A nanobody against the tRNA-binding domain of methionine–tRNA ligase

An aspartate near the N terminus marked one edge of the binding site on the target, the tRNA-binding domain of Clostridium acetobutylicum methionine–tRNA ligase. The rest of the site mixed leucines, alanines and methionines with charged loop residues. All structures and binding effects here were computed rather than measured, and may be mistaken.

Target sequence: DVDKLDLRVVKVLECEPVKKSKKLLKLKVELGGEERQVLSGISQFYKPEDLIGKKVVLVANLKPAKLMGQLSQGMILAVATDDDSKLYTLDIPEDIPTGSIVR

Starting nanobody, numbered sequentially along the chain: QVQLVETGGGLVQPGGSLKLSCAASGSIRRFRGMGWYRQAPGKQRELVATMYSFGVTESEDSVKGRFTISRDNAKNTVYLQMNSLKPEDTAVYYCNAVALSPSGPEYWGQGTQVTVSS

Each mutant was compared with the parent, meaning the best design up to that point. All swaps were in the nanobody.

The R32L, E58Q mutant was predicted to be far less able to bind. In CDR1, Arg32 had lain against target Leu62 and hydrogen-bonded to the Lys63 backbone, whereas leucine, which has no side-chain donor, rested on Met75. Position 58 in CDR2 only grazed the target either way, so the arginine seemed the likelier loss.

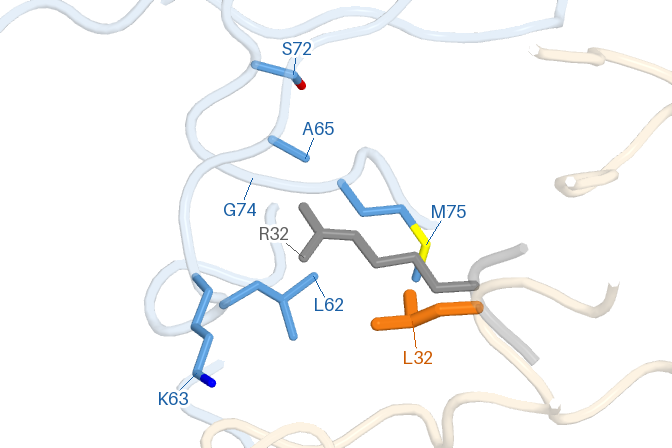
R32L near target Leu62, Lys63 and Met75, with the old side chain gray, the new one orange and target residues blue. In every panel, a dashed line is a polar contact in that particular model; the text counts only contacts that most of the models share.

For Y52F with G104R, the computed verdict was an impaired binder. Phenylalanine kept the CDR2 tyrosine's contact with target Leu67. The new CDR3 arginine lay against target Lys63, bringing like charges together, and nanobody hydrogen bonds to Lys63, Lys23 and Asp3 disappeared.

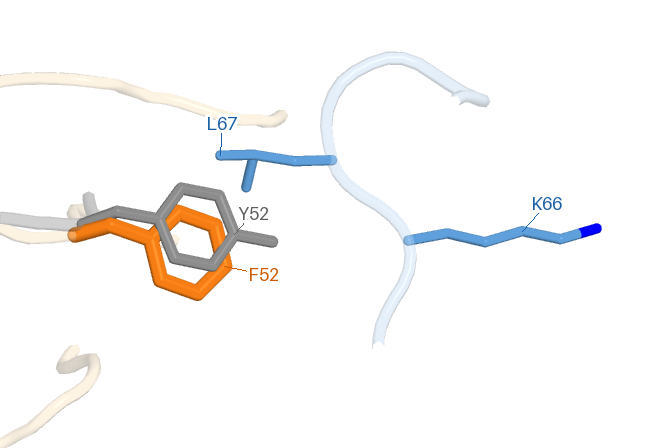
Y52F beside target Lys66 and Leu67.

Relative to the parent, R32E with S103D made the modelled interaction far weaker, and no reliable pose emerged. Ser103 in CDR3 had hydrogen-bonded to target Asp3 and Lys63. An aspartate there could repel Asp3, while glutamate at 32 could not donate the arginine's hydrogen bond.

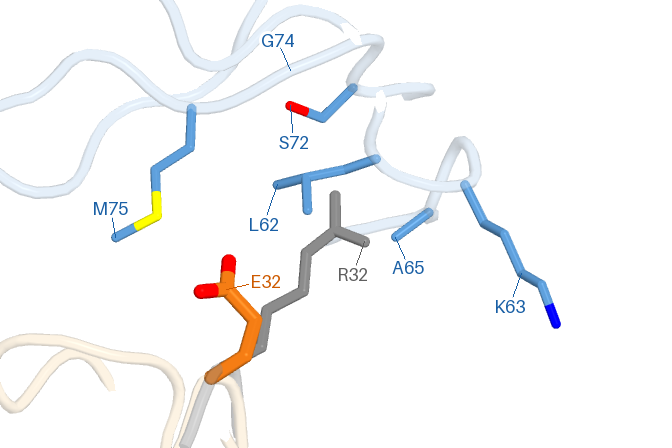
R32E laid onto the parent's pose, near target Leu62, Lys63 and Met75.

As far as predicted binding went, G55Y with P102D was highly detrimental, again leaving the pose uncertain. The backbone of Gly55 in CDR2 had bonded to target Lys23, and Pro102 in CDR3 had nestled against Asp3, Lys4, Leu5 and Asn61. Either bulk at 55 or an acid beside Asp3 might have been responsible.

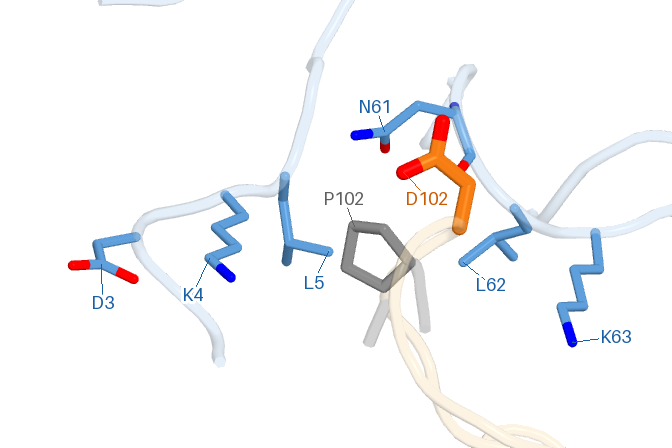
P102D among target Asp3, Lys4, Leu5 and Asn61.

The I28L, S53P mutant was expected to be better able to bind. Position 28 in CDR1 made no lasting contact, and position 53 in CDR2 only brushed target Met75, before and after. Nanobody Glu58 settled onto Met68, while the salt bridges from Arg29 to target Asp82 and from framework Arg71 to Asp84 were lost. Proline may have stiffened CDR2 usefully, though the contacts did not explain the gain. This mutant became the parent.

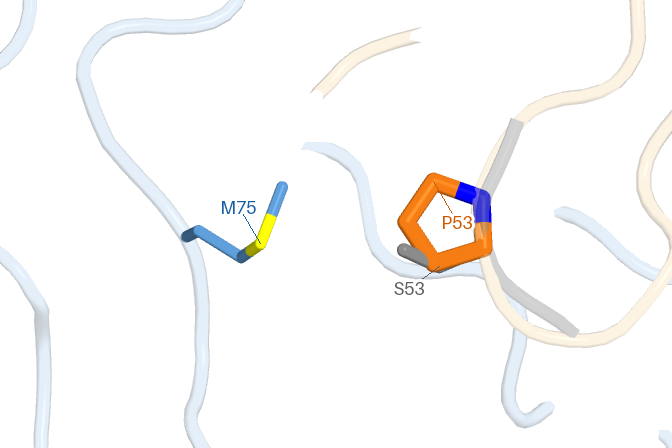
S53P next to target Met75.

Y52S with P53S yielded a poorer binder in the predictions. Serine at 52 gave up the ring's contact with target Leu67, and the other swap removed the new proline. Nanobody Phe54 shifted from Ile42 and Ala80 toward Gly41 and Met75, suggesting that CDR2 had been reseated.

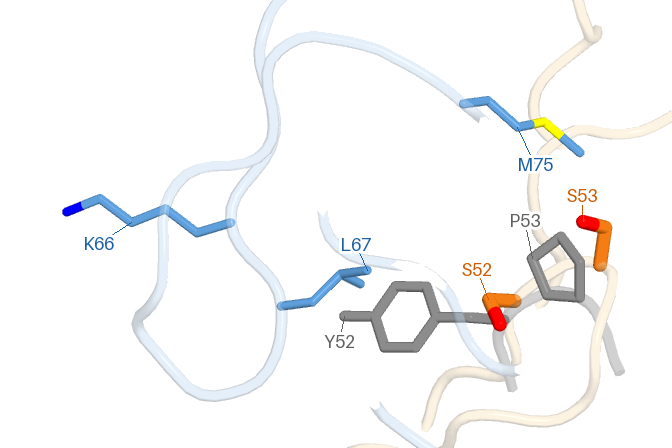
Y52S and P53S near target Lys66, Leu67 and Met75.

Y52W made the predicted interaction neither stronger nor weaker. The larger ring reached target Ala65 as well as Leu67, and nanobody Arg29 regained Asp82, but Val56 lost Gly41. The position evidently had room for tryptophan, though the parent was retained.

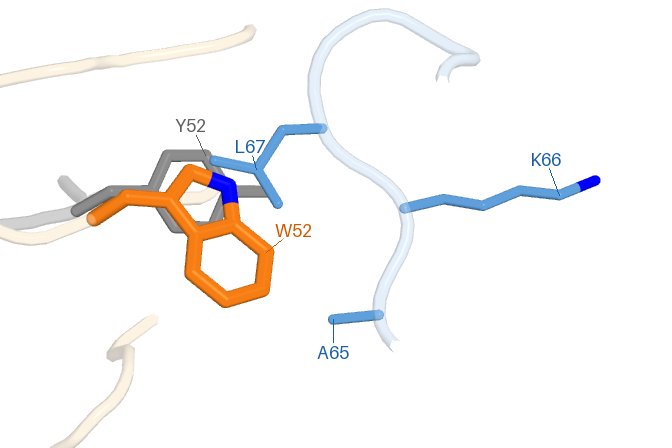
Y52W against target Ala65, Lys66 and Leu67.

G55S with V56I was computed to be very harmful to binding. Serine kept the backbone bond to target Lys23, and isoleucine covered Lys23, Leu24 and Gly41 as valine had. Nanobody Glu58 lost Met68, and Arg71 replaced Asn73 at target Asp84. Such modest changes hardly explained the drop; perhaps the turn needed a backbone shape that only glycine adopts easily.

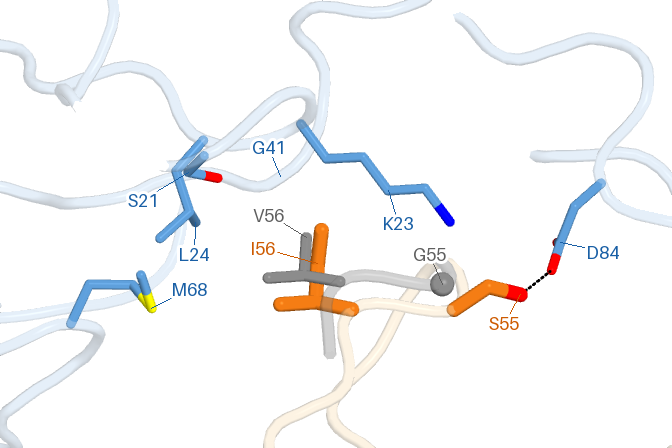
G55S and V56I near target Lys23, Leu24 and Gly41.

The Y52K, G55F mutant was predicted to bind far less well and had no dependable pose. It replaced the ring on target Leu67 with a flexible, charged chain and put a large side chain on the glycine facing Lys23. Either could have unsettled CDR2.

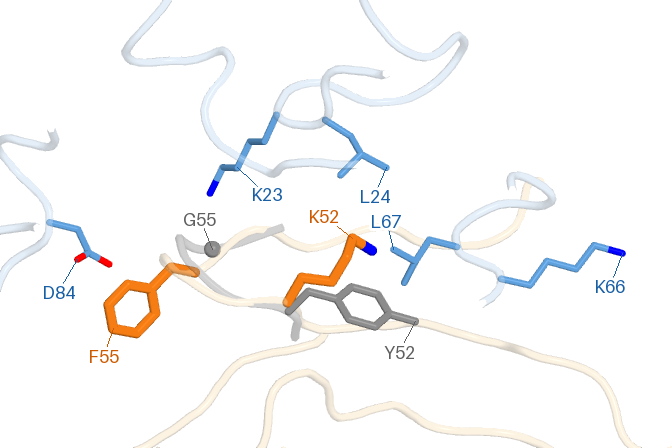
Y52K and G55F near target Lys23, Leu24 and Leu67.

The modelled verdict on Y52A with P53Y was a weaker binder. Alanine scarcely reached target Leu67, while the new tyrosine leaned on Met75 and nanobody Phe54 lost Ala80. The salt bridges to target Asp82 and Asp84 returned, but apparently neither they nor the relocated ring made up for the losses.

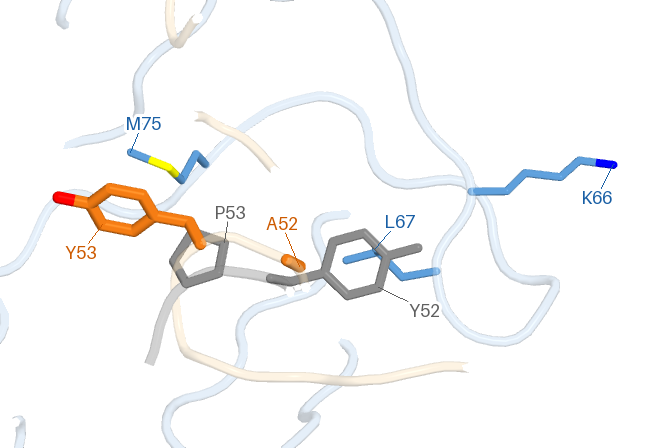
Y52A and P53Y near target Lys66, Leu67 and Met75.

Compared with the parent, R29Y with Y52W strengthened the predicted interaction. Arg29 in CDR1 had lacked a stable partner, whereas tyrosine hydrogen-bonded to target Asp82. Tryptophan stayed on Leu67, and nanobody Glu58 gained a bond to the Met68 backbone, although Val56 slipped off Lys23 and Gly41. Since Y52W alone had been neutral, the gain probably came from Tyr29, by itself or together with the tryptophan. Both swaps were carried forward.

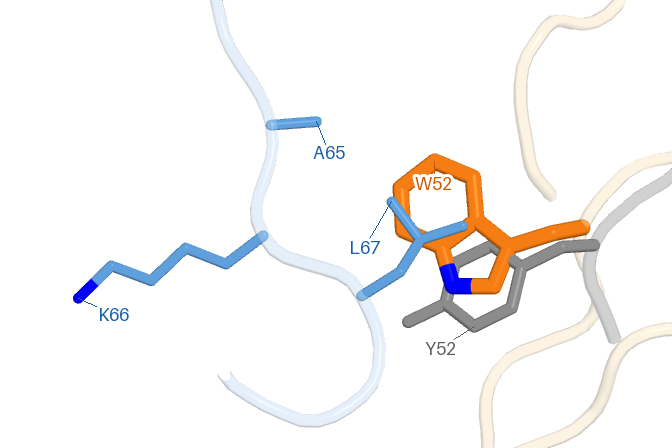
Y52W beside target Ala65, Lys66 and Leu67.

For expected binding, L100V with P102H in CDR3 was detrimental. The shorter valine kept target Met75 but traded Leu62 for Leu5. Histidine bonded to the Asn61 backbone and touched Val2 instead of Lys4, while nanobody Ser101 lost its bond to Asp3. The new hydrogen bond seemingly did not repay the disturbed fit.

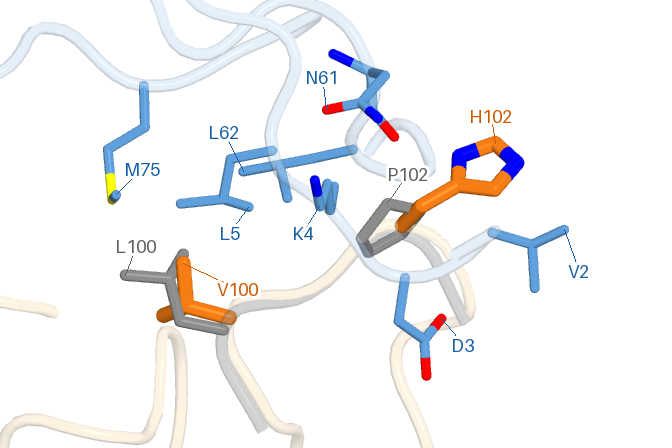
L100V and P102H near target Asp3, Asn61, Leu62 and Met75.

The S103P mutant was predicted to be much less able to bind. Proline kept a backbone bond to target Lys63, but with neither a hydroxyl nor an amide hydrogen it lost serine's bonds to Asp3. Nanobody Tyr29 and Asn73 also let go of Asp82, and Leu100 of Leu62. As a lone swap, it pointed to Ser103 as an anchor.

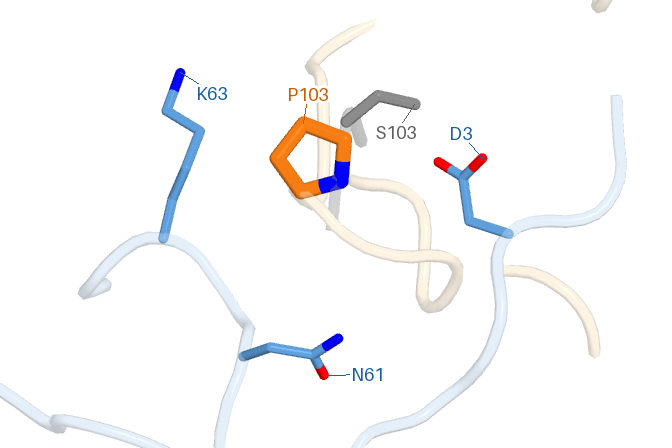
S103P near target Asp3, Asn61 and Lys63.

R32F with W52F came out as an impaired binder in the modelling. Like leucine earlier, phenylalanine at 32 lay on target Met75 and gave up Leu62 and the Lys63 backbone. The smaller ring at 52 still met Leu67, but nanobody Glu58 no longer packed against Met68.

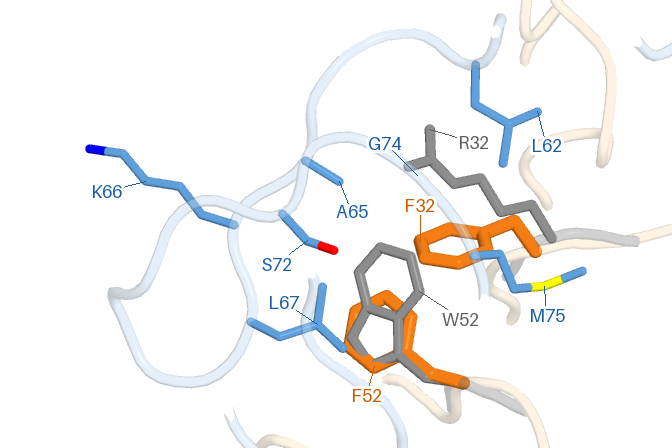
R32F and W52F near target Leu62, Leu67 and Met75.

T57V left the computed interaction about as strong as before. Both of these similarly shaped CDR2 side chains only skimmed target Met68, so the hydroxyl appeared to matter little. The parent kept its threonine.

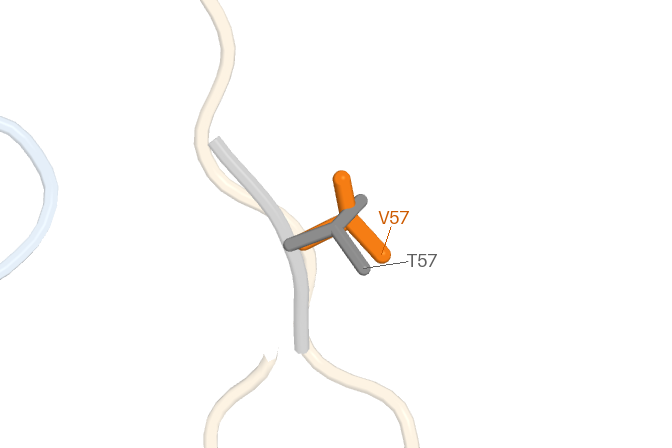
T57V, with no target residue close enough to draw.

In terms of predicted binding, G33S was beneficial. Neither residue at this CDR1 position touched the target consistently, so contacts offered no explanation. Serine may have steadied the backbone next to Arg32. The mutant became the parent.

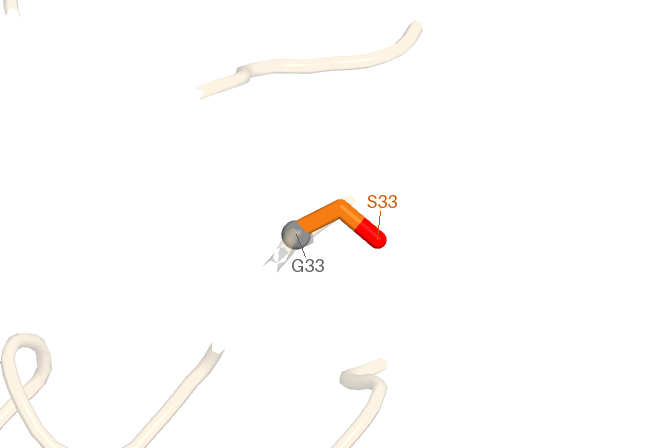
G33S, with no target residue near enough to show.

The E58N, L100Y mutant was expected to bind less well. Glu58 had lain along target Leu67 and Met68 and bonded to the Met68 backbone, which the shorter asparagine hardly reached. Tyrosine kept leucine's contacts with Leu62 and Met75, making position 58 the more visible loss, though not a proven cause.

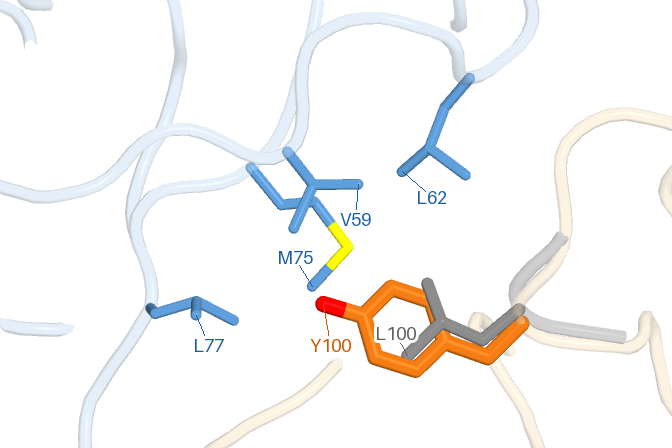
L100Y against target Leu62 and Met75.

The prediction for F54P was a poorer binder. The CDR2 ring had covered a hydrophobic patch formed by target Ala78, Ala80 and Leu87. Proline sat by Gly41 and Asp84 instead, presumably too short to fill that space.

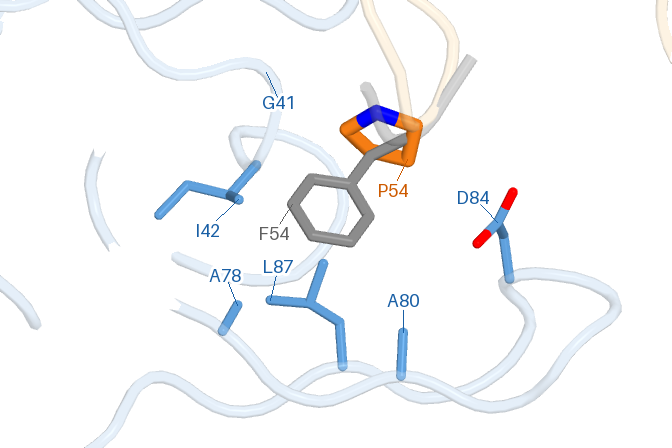
F54P near target Gly41, Ala78, Ala80, Asp84 and Leu87.

The best design overall carried I28L, R29Y, G33S, Y52W and S53P. It had a confidently modelled interface and was predicted to bind far better than the starting nanobody.

Final sequence: QVQLVETGGGLVQPGGSLKLSCAASGSLYRFRSMGWYRQAPGKQRELVATMWPFGVTESEDSVKGRFTISRDNAKNTVYLQMNSLKPEDTAVYYCNAVALSPSGPEYWGQGTQVTVSS

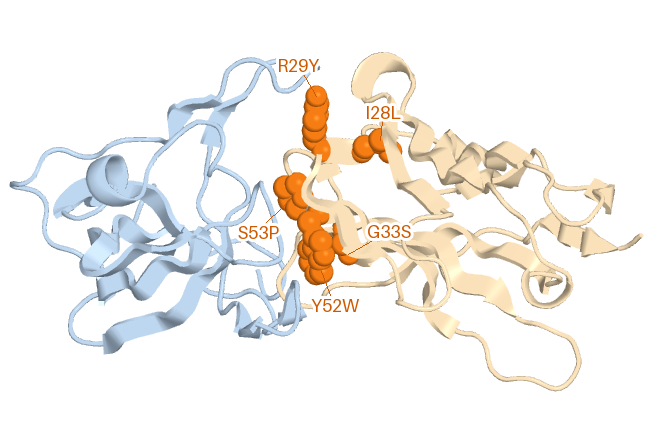
The final complex, with the target pale blue, the nanobody pale orange and side chains that differ from the start as orange spheres.

For this target, the predictions favored nonpolar packing bordered by well-placed hydrogen bonds. In CDR2, that meant phenylalanine at 54 for target Ala78, Ala80 and Leu87, tyrosine or tryptophan at 52 for Leu67, and glutamate at 58 for Met68. CDR1 did best with tyrosine at 29 for target Asp82 and arginine at 32 for Leu62 and the Lys63 backbone. CDR3 did best with Leu100 on target Leu62 and Met75, and with Ser101, Pro102 and Ser103 around Asp3. Serine at 33, and Leu28 together with Pro53, helped with little direct contact.

The predictions disfavored proline at 54 or 103, and restoring salt bridges to target Asp82 or Asp84 did not guarantee a gain. On the less certain evidence of paired swaps, they also argued against replacing nanobody Arg32 or Gly55, shrinking the ring at 52, or placing an acid beside target Asp3.